# Reading a nanobody interface on a DUF3343 protein

The surface covered by this nanobody combined a helix and neighbouring strands of a DUF3343 domain-containing protein from Oscillospiraceae. It offered exposed nonpolar and aromatic side chains interspersed with charged ones. All structures and binding outcomes here were predicted by computation, not measured.

Target: MKNELILLPSVTYAMKAKSILEQYQIRSYIQRTPKNVNIKSCGYCLFVPNRTDEAEKLLRQKGVRVLGRAEREKP

Starting nanobody, numbered sequentially rather than by an antibody scheme: QVQLVESGGALVQPGGSLRLSCAASGFISLGLSMRWYRQAPGKEREWVAGVLVSDGATSYEDSVEGRFTISRDDARNTVYLQMNSLKPEDTAVYYCAASVLGEDGDDYDYWGQGTQVTVSS

Co-folded model of the target and the binder:
Amino acid sequence: MKNELILLPSVTYAMKAKSILEQYQIRSYIQRTPKNVNIKSCGYCLFVPNRTDEAEKLLRQKGVRVLGRAEREKP
Amino acid sequence: QVQLVESGGALVQPGGSLRLSCAASGFISLGLSMRWYRQAPGKEREWVAGVLVSDGATSYEDSVEGRFTISRDDARNTVYLQMNSLKPEDTAVYYCAASVLGEDGDDYDYWGQGTQVTVSS
Repeated sequence: MKNELILLPSVTYAMKAKSILEQYQIRSYIQRTPKNVNIKSCGYCLFVPNRTDEAEKLLRQKGVRVLGRAEREKP
Repeated sequence: QVQLVESGGALVQPGGSLRLSCAASGFISLGLSMRWYRQAPGKEREWVAGVLVSDGATSYEDSVEGRFTISRDDARNTVYLQMNSLKPEDTAVYYCAASVLGEDGDDYDYWGQGTQVTVSS
């Protein structure tokens, strides 16, 4: 699955989004937004391995404003 | 292995204050975030507050903002939740959670066992 980072408007929304995903047993982690991301954000994003499309759909259904998606930087 | 132990839960009257502690053992200095959650009887667990280790940014759920304060004591590997102006709806089991970066480069979440807070006359 590509573009596994979900971009959010604030640290508070990142924390809320993580909590929502936990309720649906979708693992996610708050990480620093990569520098090469063009979309303005709070500097933090939500990494959702493998289930990113499902997670984005769920977050939007729950009223979370998703700014966009981004690719993880390679190690 | 990281273990989290919450303490400080008690029975208090409305308007009272409590300070919860979450002591980490086996904590690695590469921690990513520390968070507090709560679960009231018959309800789903909800996020309450969080702090990011990298820059100390804090955030709060709307219903507790201005009343609760999250903080860290790195020397003791402990995170705190200062709860002021407590209300009956704050009654819940409070859980501490932490995200850490493992040696394999993957993220891991750890949870404590919870501490009971009861706000009642």

In the starting binder, CDR2 residue Leu52 lay against target Val11, Met15 and Tyr44, while nearby Asp55 paired with target Arg32. From the framework, Trp47 covered target Thr12, Met15 and Lys16, and Tyr37 hydrogen-bonded to target Glu22. CDR3 reached target Lys18, Tyr29 and Gln31. Each mutant was compared with the working design, the best sequence up to that point.

## 1. L52F

In the model, L52F rendered the binder less sticky toward the target. The CDR2 leucine had rested on target Val11, Met15 and Tyr44, whereas the mutant could not be placed reliably. Phenylalanine kept the nonpolar character, so its broad, rigid ring may have been the difficulty.

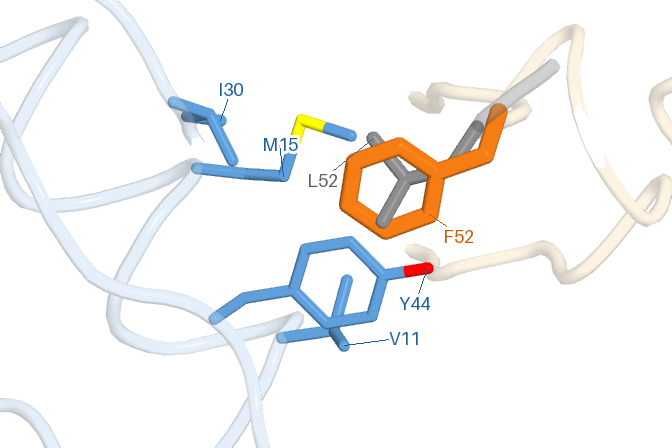
L52F overlaid on the earlier pose, with the old side chain gray, the new one orange, and target Val11, Met15, Ile30 and Tyr44 blue. Dashes in these pictures mark polar contacts in a single prediction; a bond that most other predictions lack is treated as absent in the text.

## 2. L52E

L52E was predicted to make the nanobody bind far worse. No dependable pose emerged. Putting a carboxylate against the largely nonpolar patch that leucine had covered probably cost favorable interactions with water.

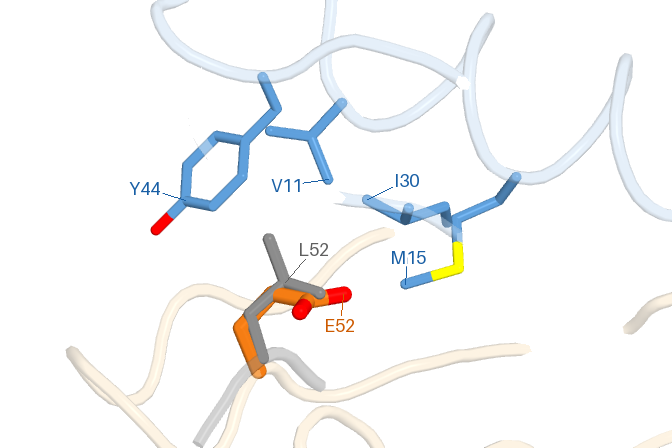
L52E overlaid near target Val11, Met15, Ile30 and Tyr44.

## 3. S59G

Per the model, S59G probably enhanced recognition of the target. Serine in CDR2 had pressed against target Val11 and Thr12, which glycine only grazed. Binder Ala57 now settled onto Val11, although hydrogen bonds from binder Ser54 to target Tyr44 and binder Asp107 to target Gln31 disappeared. Removing a side chain may have let the loop seat more comfortably. S59G entered the working design.

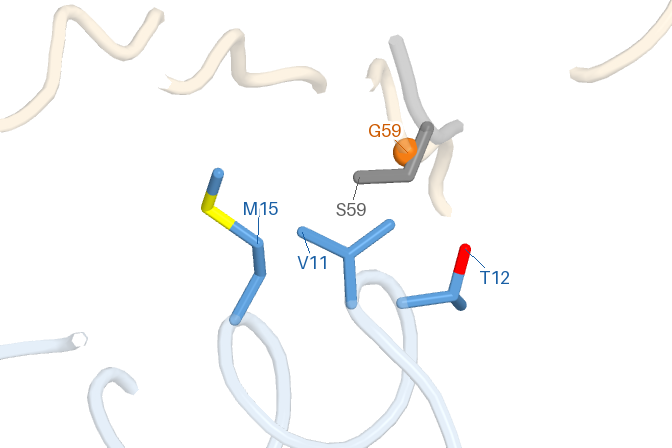
S59G beside target Val11, Thr12 and Met15.

## 4. S99I

The S99I mutant showed much poorer predicted binding. The CDR3 serine had only brushed target Lys18 and Tyr29, yet isoleucine left the complex without a reliable arrangement. Space there was perhaps limited.

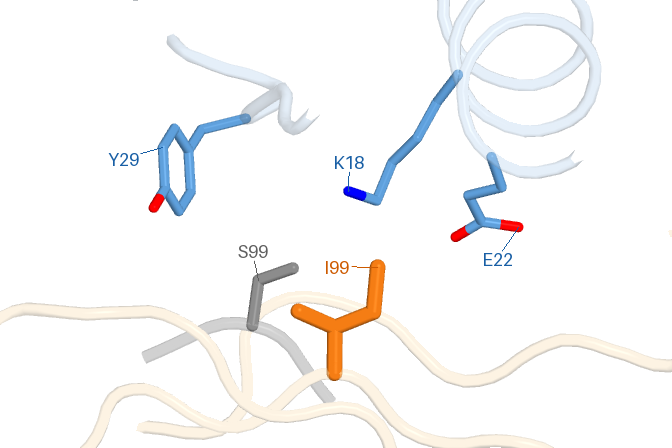
S99I beside target Lys18, Glu22 and Tyr29.

## 5. D109E

Computed binding after D109E was weaker. Both acids formed a salt bridge from CDR3 to target Lys18 and lay near the like charge of target Glu22. The longer glutamate even added packing against target Tyr29, so the contacts did not explain the decline.

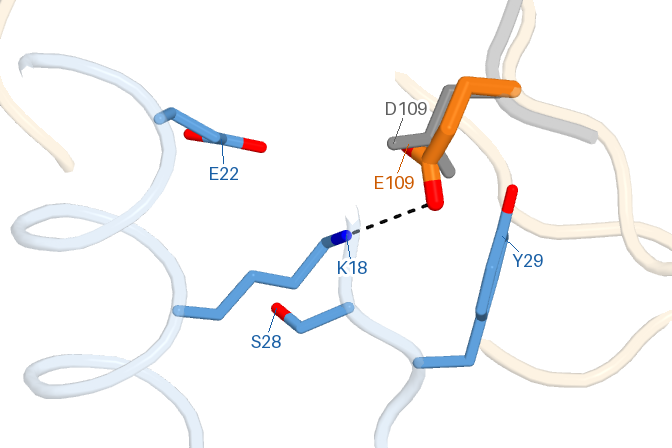
D109E among target Lys18, Glu22, Ser28 and Tyr29.

## 6. A57F

A57F left the modelled binder far less sticky. Alanine's methyl group in CDR2 had fitted against target Val11 and Tyr44. The mutant had no trustworthy pose, suggesting that a ring overfilled this space.

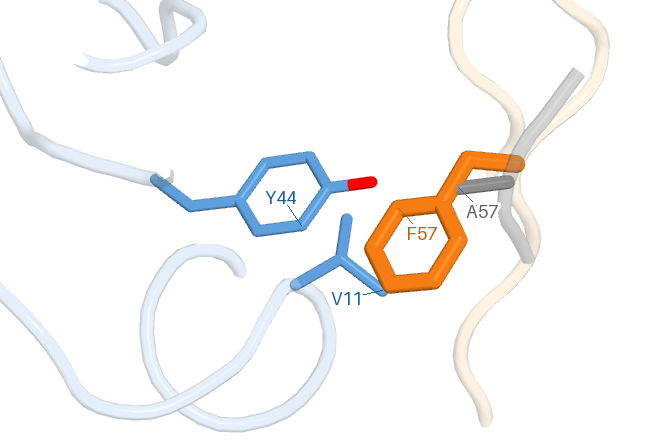
A57F overlaid near target Val11 and Tyr44.

## 7. L30G

L30G made the nanobody bind better in the prediction. Neither residue at this CDR1 position touched the target consistently, so the contacts offered no explanation. An indirect effect on loop shape was possible. L30G joined S59G in the working design.

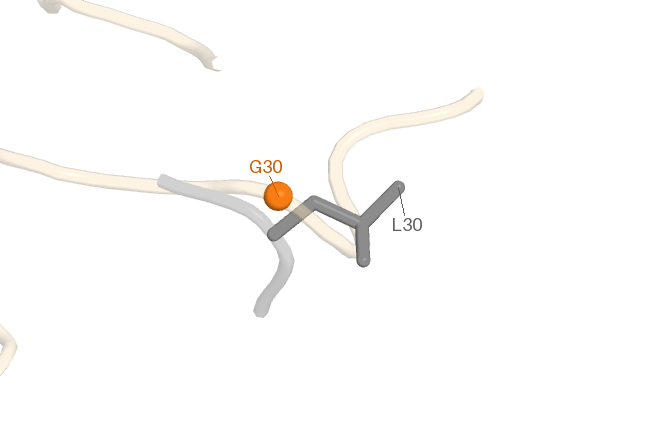
L30G, with no target residue close enough to draw.

## 8. R35W

According to the model, R35W greatly impaired recognition. The CDR1 arginine had formed a salt bridge with target Glu22 while lying against the similarly charged target Lys18. Tryptophan packed against target Met15, Lys18 and Ile30 but gave up that bridge, and binder Tyr37 also lost its hold on Glu22. The added nonpolar contact apparently could not replace this polar network.

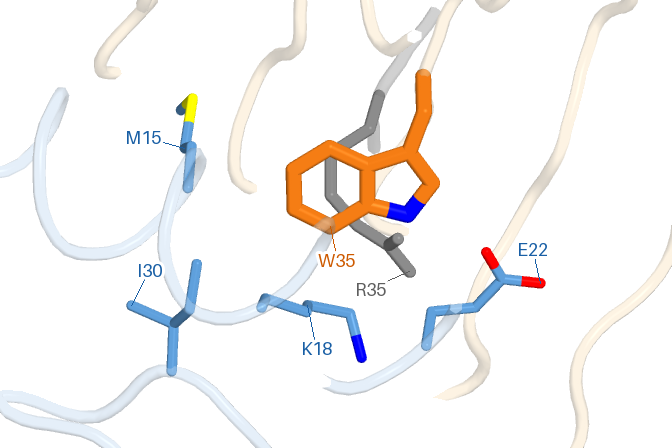
R35W among target Met15, Lys18, Glu22 and Ile30.

## 9. A57F

The A57F mutant, now carrying L30G, again showed much poorer predicted binding. Alanine's fit against target Val11 and Tyr44 gave way to an uncertain pose, as it had before the CDR1 change.

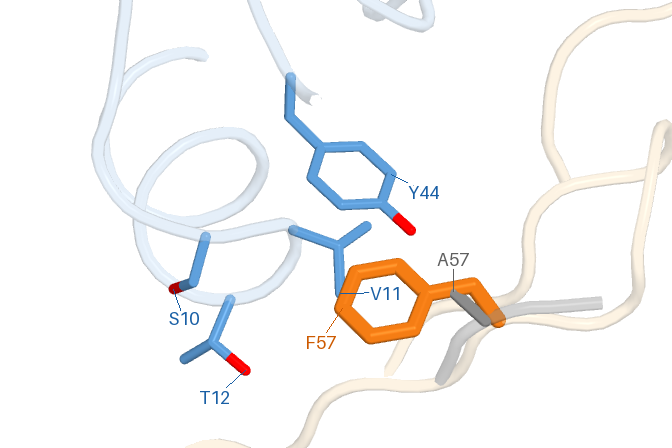
A57F overlaid near target Ser10, Val11, Thr12 and Tyr44.

## 10. S99T

Modelled binding after S99T was weaker. Threonine, like serine, only skimmed target Lys18 and Tyr29. Binder Leu52 gained contact with target Met15, but binder Asp107 lost a salt bridge to target Arg72. Even one extra methyl group may have nudged CDR3.

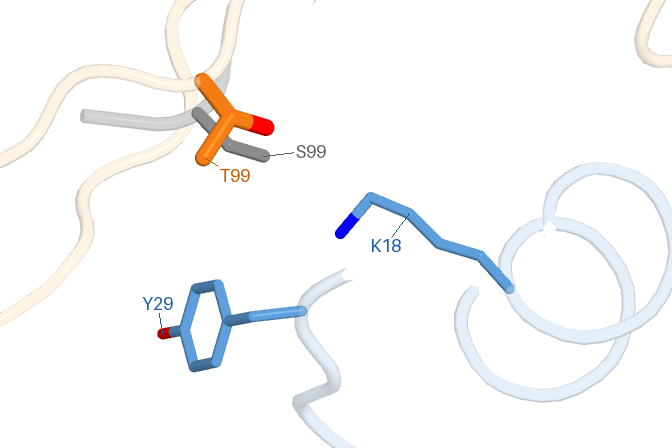
S99T beside target Lys18 and Tyr29.

## 11. V51Y

V51Y rendered the binder much less sticky in the prediction. Both residues at this CDR2 position hardly reached target Met15, but the pose shifted. Target Glu22 lost its salt bridge with binder Arg35 and its packing with binder Tyr37. Tyrosine's bulk probably disturbed the interface indirectly.

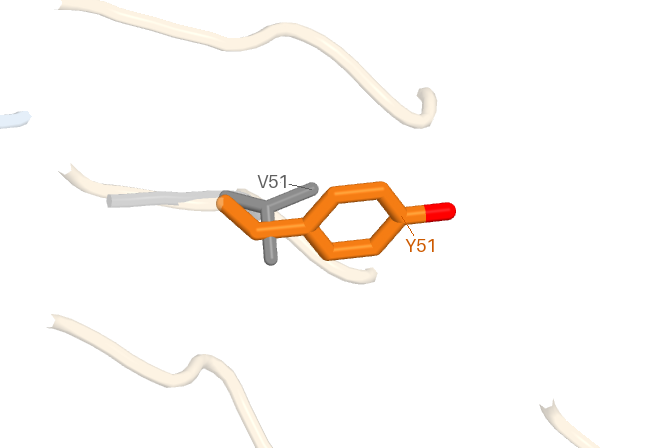
V51Y, with no target residue within drawing range.

## 12. G105D

G105D was computed to make the nanobody bind far worse. The CDR3 glycine had lightly touched target Arg72, whereas aspartate found no consistent partner and the binder docked differently. The loop may have needed glycine's backbone freedom more than a charge complementary to arginine.

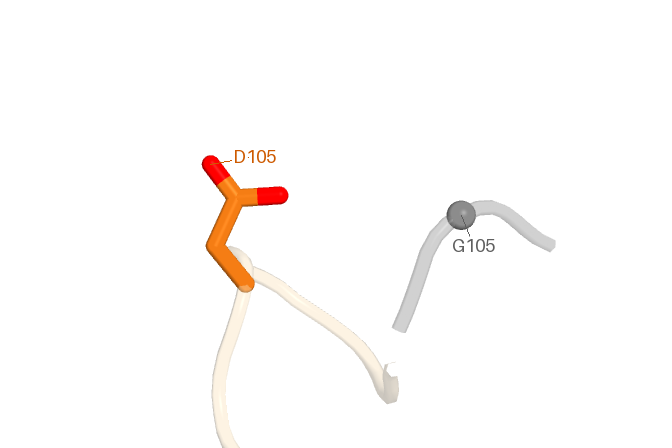
G105D, with no target residue near enough to show.

## 13. D107F

Per the model, D107F probably improved recognition. Phenylalanine kept this CDR3 position's packing and backbone hydrogen bond with target Tyr29, and exchanged a salt bridge to target Arg72 for contact with target Phe47. Clustering aromatic rings plausibly paid more than an ion pair competing with water. D107F was carried into the working design.

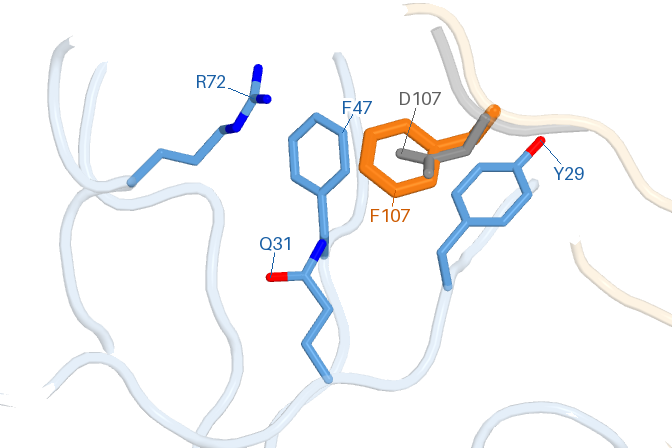
D107F among target Tyr29, Gln31, Phe47 and Arg72.

## 14. F107E

The F107E mutant showed far poorer computed binding. Glutamate retained the contacts with target Tyr29 but lost target Phe47, and binder Tyr37 and Trp111 stopped packing against target Glu22. New backbone hydrogen bonds elsewhere evidently did not compensate, supporting a preference for a ring over an acid here.

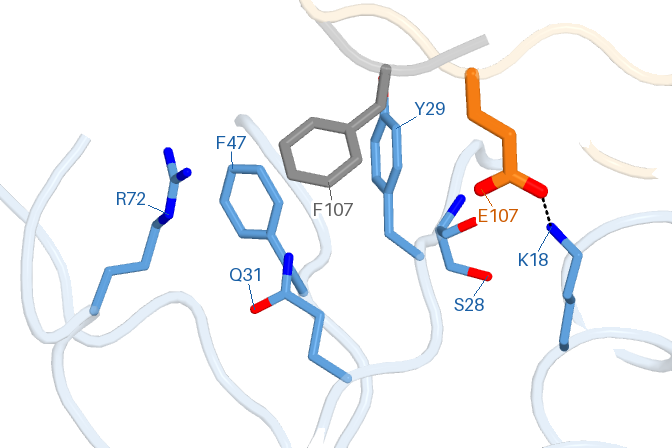
F107E among target Tyr29, Gln31, Phe47 and Arg72.

## 15. S99D

Predicted binding after S99D was weaker. Aspartate turned serine's glancing contacts into a salt bridge with target Lys18 and packing against target Tyr29. However, binder Phe107 lost its backbone hydrogen bond to Tyr29, suggesting that the local gain came at the expense of CDR3's alignment.

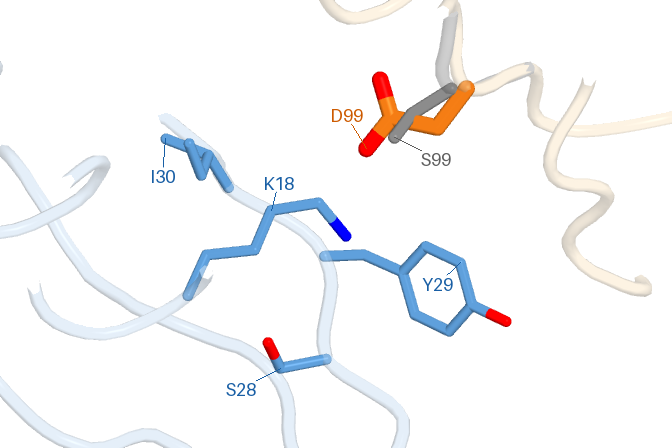
S99D among target Lys18, Ser28, Tyr29 and Ile30.

## 16. A57F

Made alongside Phe107, A57F once more left the modelled binder far less sticky. The pose changed, and the new ring lay against target Arg72, Glu73 and Pro75 instead of alanine's partners, target Val11 and Tyr44. This was consistent with too little room at the original site.

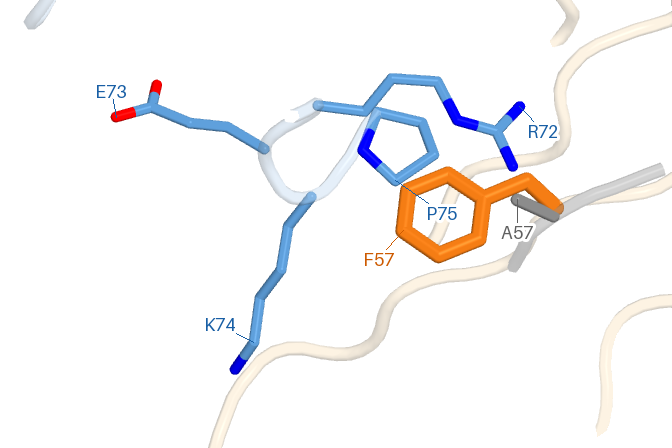
A57F beside target Arg72, Glu73, Lys74 and Pro75.

## 17. G59N

G59N was predicted to make the nanobody bind much worse. Glycine had just grazed target Val11 and Thr12, and with asparagine no convincing pose was found. Restoring a side chain may have obstructed CDR2's approach to the helix.

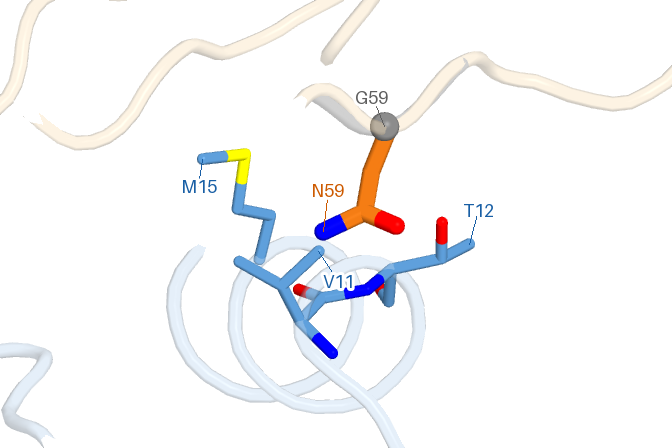
G59N overlaid near target Val11, Thr12 and Met15.

## 18. G59H

In the model, G59H probably impaired recognition. Unlike glycine, histidine packed against target Val11 and Met15 and hydrogen-bonded to target Thr12. Framework contacts also grew, but binder Leu52, Asp55 and Ala57 lost interactions with target Ile30, Arg32 and Val11, respectively. Histidine seemingly displaced its CDR2 neighbours, although its smaller penalty than asparagine's argued against size as the only factor.

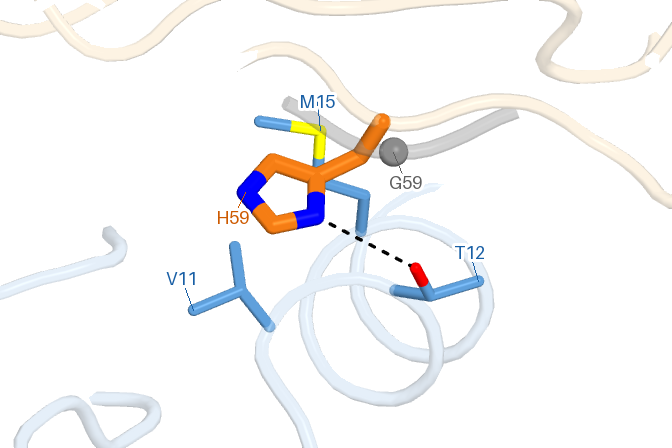
G59H beside target Val11, Thr12 and Met15.

## 19. V51I

Expected binding after V51I was about the same. Isoleucine, like valine, made only marginal contact with target Met15. A small addition appeared tolerable where tyrosine had not been, and the working design kept valine.

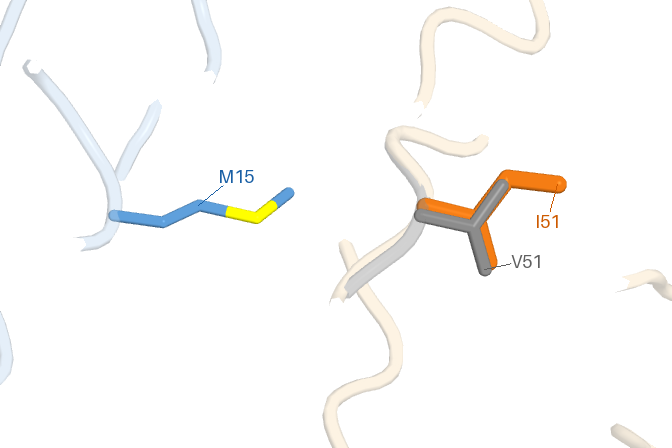
V51I beside target Met15.

## What the predictions favored

The best design combined L30G, S59G and D107F. It ranked far above the start in predicted binding, and its interface was modelled with confidence.

Final nanobody: QVQLVESGGALVQPGGSLRLSCAASGFISGGLSMRWYRQAPGKEREWVAGVLVSDGATGYEDSVEGRFTISRDDARNTVYLQMNSLKPEDTAVYYCAASVLGEDGDFYDYWGQGTQVTVSS

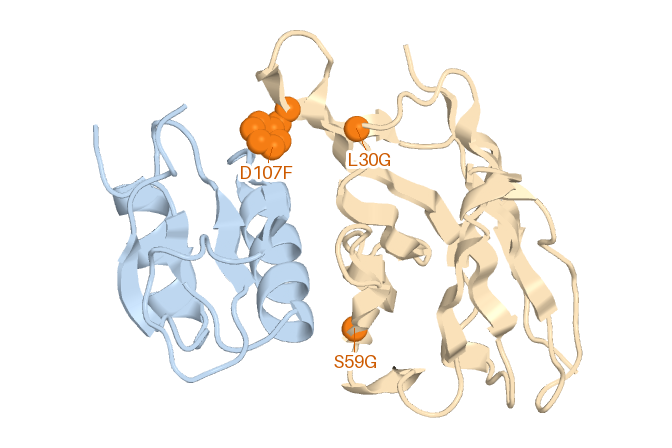
The final complex, with the target pale blue, the binder pale orange, and L30G, S59G and D107F as orange spheres.

The predictions favored well-fitted nonpolar side chains at the main contacts. Binder Trp47 covered the target helix, Leu52 and the small Ala57 met target Val11 and Tyr44, and binder Phe107 joined target Tyr29 and Phe47. Polar partners complemented these patches: binder Arg35 and Tyr37 held target Glu22, while binder Asp55, Asp62 and Asp109 paired with target Arg32, Lys16 and Lys18, respectively. Trp47, Tyr37, Asp55 and Asp62 were never varied, so their roles rested on modelled contacts alone.

Binder positions with little direct contact also mattered. The model preferred glycine at 30, 59 and 105, serine at 99, and valine or isoleucine at 51. It disfavored acids at 52 and 107, a longer acid at 109, and the bulky rings tried at 35, 51, 52 and 57. Against this surface, a new contact had to be weighed against those it displaced.